# Antibody side chains on the helical face of an HPt domain

A glutamate ringed by light-chain side chains marks the site where an antibody Fv is modelled against its target, an HPt domain-containing protein from Paracoccaceae. All structures here are predictions, and every verdict on binding is computed from them, not measured.

Target: MTMVFEFRPSERIVIDTATLGDLFTRLGDRGAEDFVMETVEAISDTLAEVDGLLRKDRMDEIAPRAQRVSKLSAAIGLTSLARVSRDMGIAARRGDLVAYRAVWERLVRIGDRSLAQVWEVPGLSV

Starting Fv: VH: QVQLVQSGAEVKKPGASVKVSCKASGYTSTINPVNWMRQAPGQGLEWMGWIRPSDGVTTYADKFQGRVTFTLDTSISTAYMELSRLRSDDTAVYYCARRYVNPYVKSKEYWGQGTLVTVSS VL: DVVMTQSPLSLPVTLGQPASISCRSSQSLLQLDVLNLLHWYLQKPGQSPQLLIYLASDRASGVPDRFSGSGSGTDFTLKISRVEAEDVGVYYCMQRVQRPRTFGQGTKLEIK

The predicted pose of the binder on its target:
Amino acid sequence: MTMVFEFRPSERIVIDTATLGDLFTRLGDRGAEDFVMETVEAISDTLAEVDGLLRKDRMDEIAPRAQRVSKLSAAIGLTSLARVSRDMGIAARRGDLVAYRAVWERLVRIGDRSLAQVWEVPGLSV
Amino acid sequence: QVQLVQSGAEVKKPGASVKVSCKASGYTSTINPVNWMRQAPGQGLEWMGWIRPSDGVTTYADKFQGRVTFTLDTSISTAYMELSRLRSDDTAVYYCARRYVNPYVKSKEYWGQGTLVTVSS
Amino acid sequence: DVVMTQSPLSLPVTLGQPASISCRSSQSLLQLDVLNLLHWYLQKPGQSPQLLIYLASDRASGVPDRFSGSGSGTDFTLKISRVEAEDVGVYYCMQRVQRPRTFGQGTKLEIK
Repeated sequence: MTMVFEFRPSERIVIDTATLGDLFTRLGDRGAEDFVMETVEAISDTLAEVDGLLRKDRMDEIAPRAQRVSKLSAAIGLTSLARVSRDMGIAARRGDLVAYRAVWERLVRIGDRSLAQVWEVPGLSV
Repeated sequence: QVQLVQSGAEVKKPGASVKVSCKASGYTSTINPVNWMRQAPGQGLEWMGWIRPSDGVTTYADKFQGRVTFTLDTSISTAYMELSRLRSDDTAVYYCARRYVNPYVKSKEYWGQGTLVTVSS
Repeated sequence: DVVMTQSPLSLPVTLGQPASISCRSSQSLLQLDVLNLLHWYLQKPGQSPQLLIYLASDRASGVPDRFSGSGSGTDFTLKISRVEAEDVGVYYCMQRVQRPRTFGQGTKLEIK
């Protein structure tokens, strides 16, 4: 699957650098880097599960996974991804087919960019 | 389809160096490090360190610091591990490993087939 | 370094029976009450290791659901509900909370 190319210019990605800074303070440089890497991988895997469930229209199984992505995203400062993942969960719980497909498109764009950008924040490579 | 193919077995004398290659084919992420492990005959796994392809940053386990060097040739999608001042207890199978991370595909970890390095006098 | 201790080190099992492998770490692998940074690997005879379970309980791609992981903090368990012939090999736990990343000693699963 190719990454979705930008169709909505100006979609903003908000990363909470204070949350990331707190990780480095609490866990040290090595610990924070490992935690972020594992969390990015867990987010990516959970998004892959959601994609599979969406293709099969298994919306009742999507909501808990959307909540997981939201929690993991918040833990590493990916505020935009956390918010859109929460919206995905709401749409899935309502059984609103049109809404959750629209939110999924936003989630994919924000997810791809958020995961790519987390490693560009100062302090993660040190 | 991601595949990691390592260079062939080597026989070395104590004091020599060995350079093992690990060529990747298929999709590779710039944020996923290439990990190096080894396994002495009949023994467990030992992590040696990693190199991140996006910027070449390396981390070495303290045990190998000063003797091991990881490098990349991104033009041919190949990572290298060089271990110097070999001793007989460096006899092991050496592995490279890398995780494929993509929000549309459940993550999978790929290991090379292993490279036997035998150090004998 | 974080010490990872597995038990048993040798595990003969009858086909179709359950199997359970314990892994204990010298320090907590639970980071920020969010993730247990503990992985399980299987190395089948003559093969490279393969990731089986990551983050204590999540099955890797293609891993059958008869494999399950559980535990948190310092005590972790890998269970196989019904052992099949293809499950033979050495099982390793590995922590990623601290560098160097460290593996348990391995548990050799055999069919008796």

Numbering runs sequentially along each chain, making that glutamate target Glu38. Each mutant is built on and compared with the incumbent, the best design so far.

## The CDR-H3 tip

With phenylalanine in place of heavy-chain Tyr104, predicted affinity increases greatly, and the mutant becomes the incumbent. The tyrosine rests only against target Val108, whereas phenylalanine also reaches Leu47, Trp104, Leu107, Gly111 and Asp112. Heavy-chain Pro103 gains contact with target Leu115. Without its hydroxyl, the ring probably settles more readily into this largely nonpolar pocket.

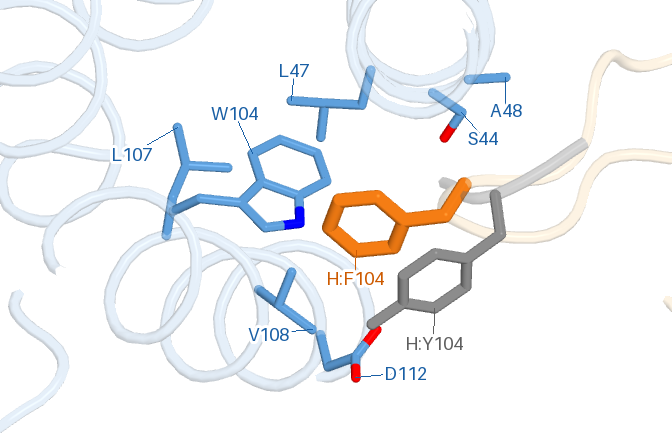
Phenylalanine (orange) in place of heavy-chain Tyr104 (gray), with target Leu47, Trp104, Leu107 and Val108 (blue). Dashes in these pictures mark polar contacts in a single prediction; a bond that most other predictions lack is treated as absent in the text.

## Charged contacts of CDR-H2, CDR-L3 and CDR-H3

Tyrosine in place of heavy-chain Arg52, combined with serine in place of light-chain Arg99, is strongly disfavored by the calculation. Both arginines form salt bridges with target Glu33, and the light-chain one also pairs with target Asp34. The mutant cannot be placed reliably, so lost charge pairing is only a plausible cause, and neither change can be singled out.

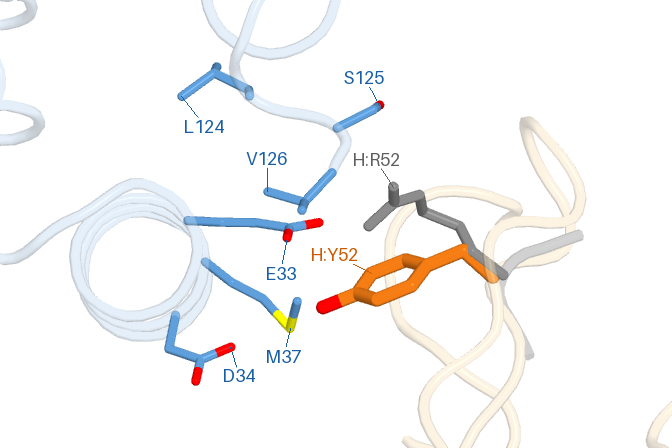
Tyrosine in place of heavy-chain Arg52, overlaid on the incumbent's pose near target Glu33, Asp34 and Met37.

Lysine in place of light-chain Arg99 is predicted to bind worse. Arginine reaches from CDR-L3 to target Glu33 and Asp34 while lying against the like-charged Arg30. Lysine holds no consistent contact, and light-chain Leu32 loses target Leu27. Charge alone seems insufficient, perhaps because spanning both carboxylates takes arginine's broad guanidinium group.

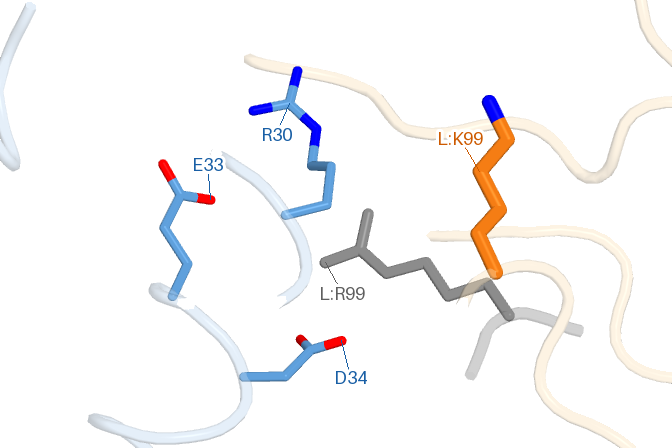
Lysine in place of light-chain Arg99, with target Arg30, Glu33 and Asp34.

In the same loop, lysine in place of light-chain Arg96 is predicted to bind better and is carried forward. Either residue packs against target Glu38 and forms a salt bridge with it. Elsewhere, light-chain His39 gains a hydrogen bond to that glutamate, and heavy-chain Arg52 trades target Glu33 for the Val126 backbone. The benefit may therefore be indirect.

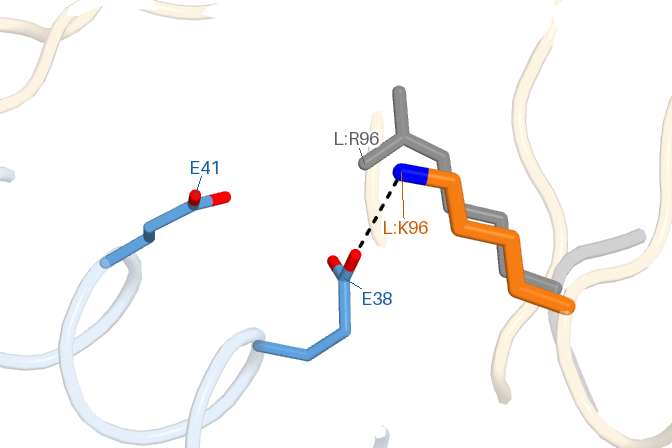
Lysine in place of light-chain Arg96, with target Glu38 and Glu41.

With tryptophan in place of heavy-chain Arg52, the modelled interaction gets weaker. This CDR-H2 position exchanges its hydrogen bond to target Val126 for packing against Met37 and Trp119. Light-chain Leu32 and His39 also lose target Leu23 and Glu38, respectively. Aromatic bulk appears a poor substitute for a flexible polar contact here.

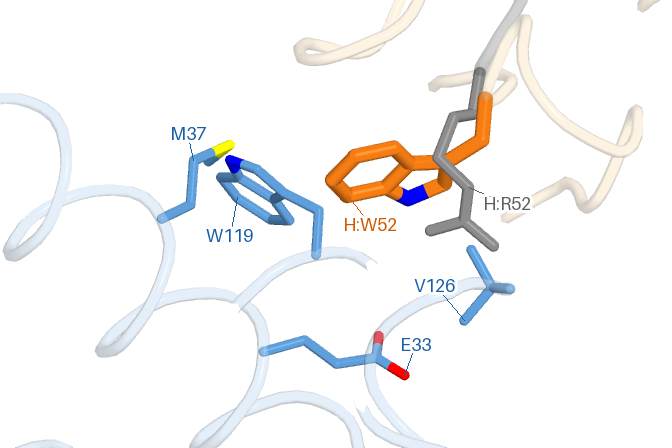
Tryptophan in place of heavy-chain Arg52, with target Met37, Trp119 and Val126.

Tyrosine in place of heavy-chain Lys106, in CDR-H3, sharply decreases predicted affinity. Lysine lies along target Asp45 and pairs with Glu49, while the mutant yields no trustworthy arrangement. A neutral ring probably cannot replace a positive charge on this acidic stretch.

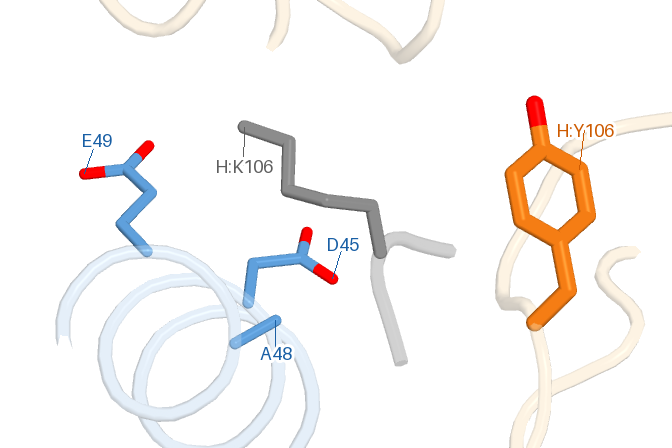
Tyrosine in place of heavy-chain Lys106, overlaid on the incumbent's pose near target Asp45, Ala48 and Glu49.

## Around CDR-L2 and CDR-L1

A mutant with asparagine in place of light-chain Tyr54 and alanine in place of light-chain Leu55 is predicted to bind more tightly and becomes the incumbent. The framework tyrosine hydrogen-bonds to target Asp45, which asparagine merely grazes; in CDR-L2, leucine and alanine both make only marginal contact.

Light-chain Asp33 gains a backbone hydrogen bond to target Lys71, and light-chain Val34 gains packing against target Lys71 and Leu72, although contacts elsewhere with target Leu27, Glu38 and Val126 lapse. Together, the smaller side chains may let CDR-L1 sit closer.

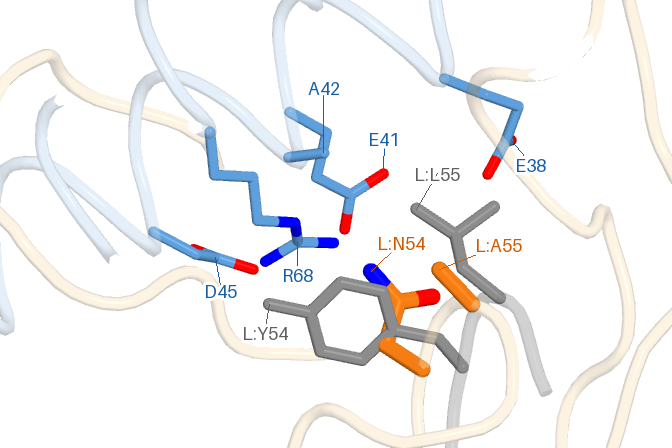
Asparagine and alanine in place of light-chain Tyr54 and Leu55, with target Glu38, Asp45 and Arg68.

Tryptophan in place of light-chain Gln31, with phenylalanine in place of light-chain Leu35, makes the modelled interaction much weaker. Tryptophan keeps the glutamine's contact with target Phe35. The leucine, however, fits among target Phe35, Glu38, Thr39, Ala42 and Leu72, whereas its replacement meets Ala42 and Arg68. Neighboring contacts shift and the hydrogen bond to target Lys71 disappears, suggesting that the combined bulk displaces CDR-L1.

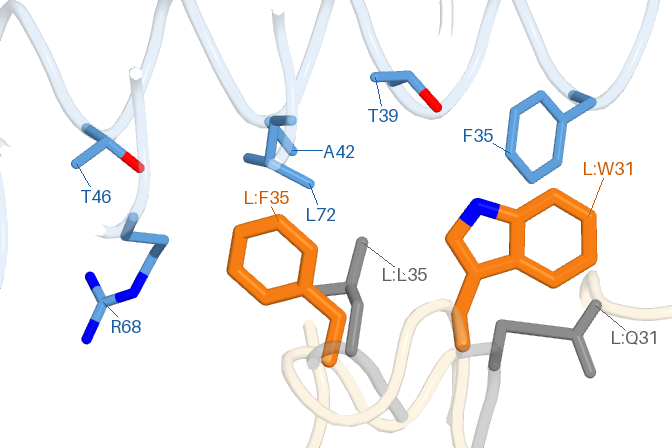
Tryptophan and phenylalanine in place of light-chain Gln31 and Leu35, with the incumbent overlaid on the new pose near target Phe35, Arg68 and Leu72.

## Across CDR-H3 and the light-chain loops

Histidine in place of heavy-chain Ser107, together with tryptophan in place of light-chain Leu32, leaves predicted affinity essentially unchanged, and neither is kept. Histidine preserves serine's hydrogen bonds to target Asp45 and adds packing there. Tryptophan retains the leucine's contacts with target Leu23 and Phe35, adding Asp22, Arg26, Leu27 and Ala75. A wider footprint need not improve a design.

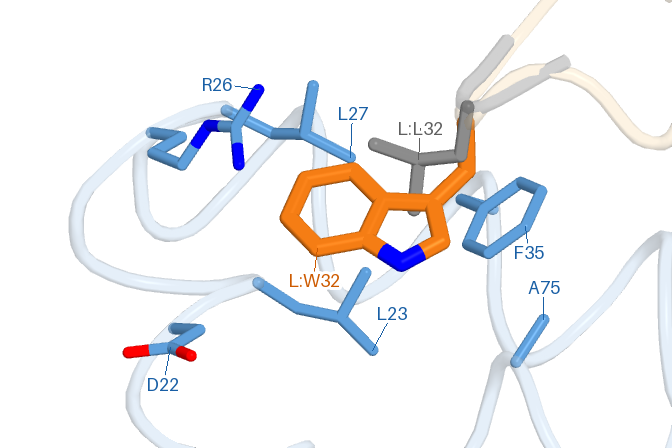
Tryptophan in place of light-chain Leu32, with target Leu23, Arg26, Leu27 and Phe35.

Returning tyrosine in place of heavy-chain Phe104 is disfavored by the calculation. The ring still meets target Leu47, Trp104 and Val108, and tyrosine hydrogen-bonds to the Val108 backbone, but contact with target Leu107 is lost. That bond may not repay the cost of stripping water from the hydroxyl.

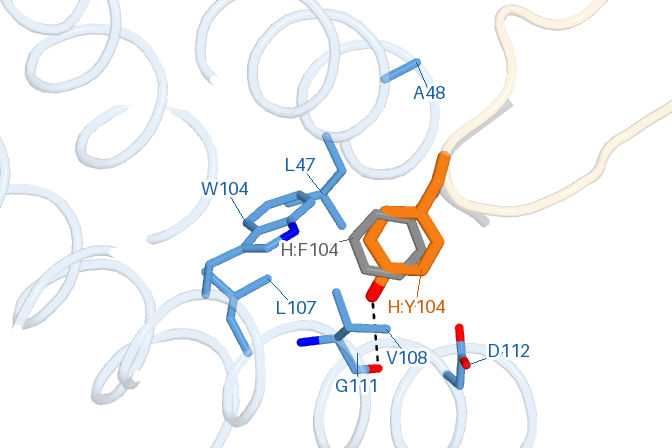
Tyrosine in place of heavy-chain Phe104, with target Leu47, Trp104, Leu107 and Val108.

With tyrosine in place of light-chain Val34 and isoleucine in place of light-chain Leu35, the Fv is predicted to bind more weakly. Both positions lose target Leu72, and isoleucine keeps only target Phe35 from the leucine's broad set of partners. Shape seems to matter alongside hydrophobicity, though the two changes cannot be separated.

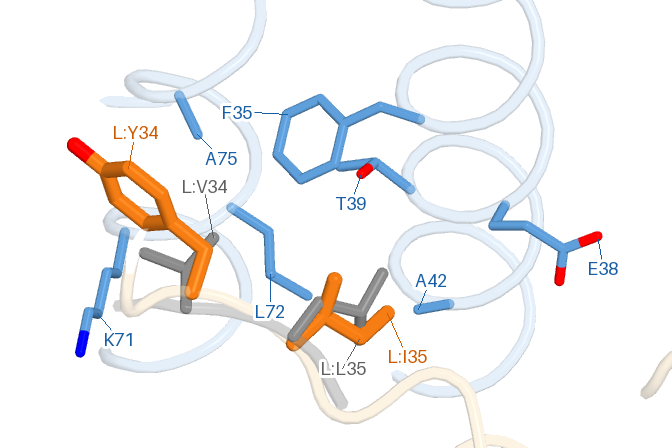
Tyrosine and isoleucine in place of light-chain Val34 and Leu35, with target Phe35, Lys71 and Leu72.

Serine in place of light-chain Asp58 is predicted to bind about as well, so the incumbent stands. A salt bridge from CDR-L2 to target Arg68 gives way to glancing contact with target Asp45 and Glu49. The bridge apparently contributes little, as is common when water competes for both charges.

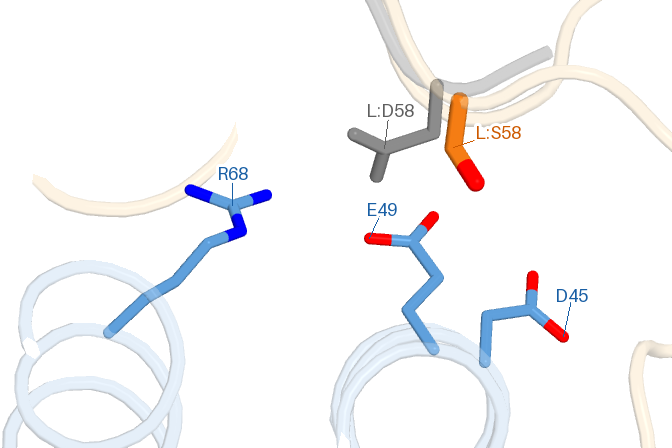
Serine in place of light-chain Asp58, with target Asp45, Glu49 and Arg68.

Phenylalanine in place of light-chain Val34 decreases predicted affinity. The ring keeps valine's contacts with target Lys71, Leu72 and Ala75 but loses Phe35. Light-chain Asp33 gives up its hydrogen bond to target Lys71, although light-chain His39 regains one to target Glu38. The compact valine probably lets the loop's backbone approach more closely.

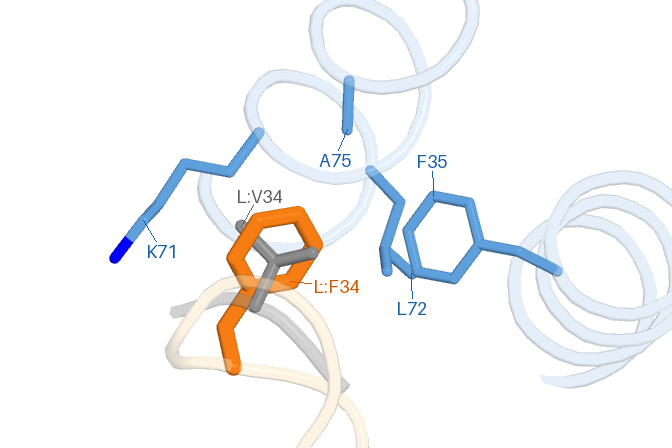
Phenylalanine in place of light-chain Val34, with target Phe35, Lys71, Leu72 and Ala75.

Tyrosine in place of heavy-chain Phe104, paired with glutamate in place of light-chain Val34, is predicted to bind far worse. Of the earlier contacts, tyrosine keeps only target Val108 and glutamate only target Ala75. Light-chain Asp33 and Leu35 also lose target Lys71 and Leu72, respectively. Because tyrosine alone costs less, glutamate likely adds a penalty by bringing charge onto a mostly nonpolar patch.

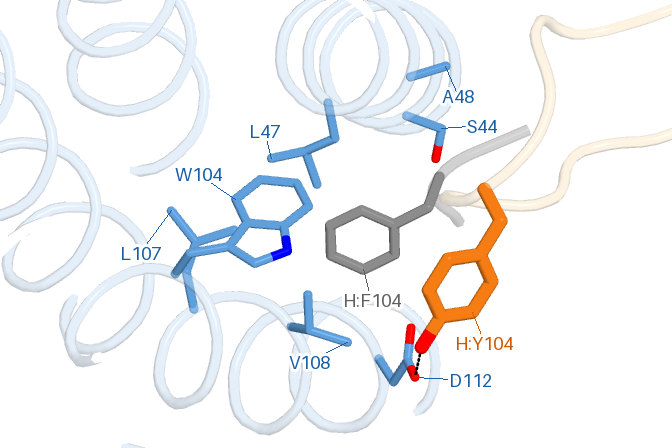
Tyrosine in place of heavy-chain Phe104, with target Leu47, Trp104, Val108 and Asp112.

## The whole interface

The best design overall carries phenylalanine in place of heavy-chain Tyr104, with asparagine, alanine and lysine in place of light-chain Tyr54, Leu55 and Arg96. Its interface is modelled confidently, and it is predicted to bind far better than the starting Fv.

Final Fv: VH: QVQLVQSGAEVKKPGASVKVSCKASGYTSTINPVNWMRQAPGQGLEWMGWIRPSDGVTTYADKFQGRVTFTLDTSISTAYMELSRLRSDDTAVYYCARRYVNPFVKSKEYWGQGTLVTVSS VL: DVVMTQSPLSLPVTLGQPASISCRSSQSLLQLDVLNLLHWYLQKPGQSPQLLINAASDRASGVPDRFSGSGSGTDFTLKISRVEAEDVGVYYCMQKVQRPRTFGQGTKLEIK

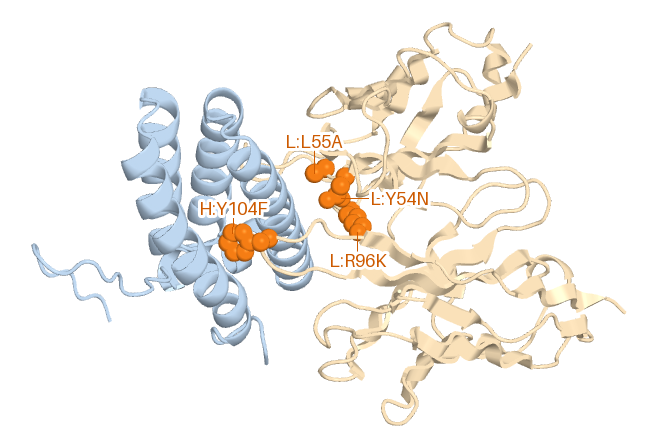
The final complex, with the target pale blue, the binder pale orange and the changed side chains as orange spheres.

The predictions favor two nonpolar anchors. One is phenylalanine at heavy-chain position 104, in the pocket of target Leu47, Trp104, Leu107 and Val108. The other is light-chain Val34 and Leu35 against target Phe35 and Leu72, apparently helped by a smaller pair at light-chain positions 54 and 55.

Along the acidic helix, they favor positive side chains: heavy-chain Lys106 at target Glu49, light-chain Lys96 at target Glu38, and arginines at heavy-chain position 52 and light-chain position 99 near target Glu33 and Asp34. They disfavor removing those charges, assuming lysine and arginine are interchangeable, placing a hydroxyl in the pocket, or putting an aromatic ring or an acid at light-chain position 34.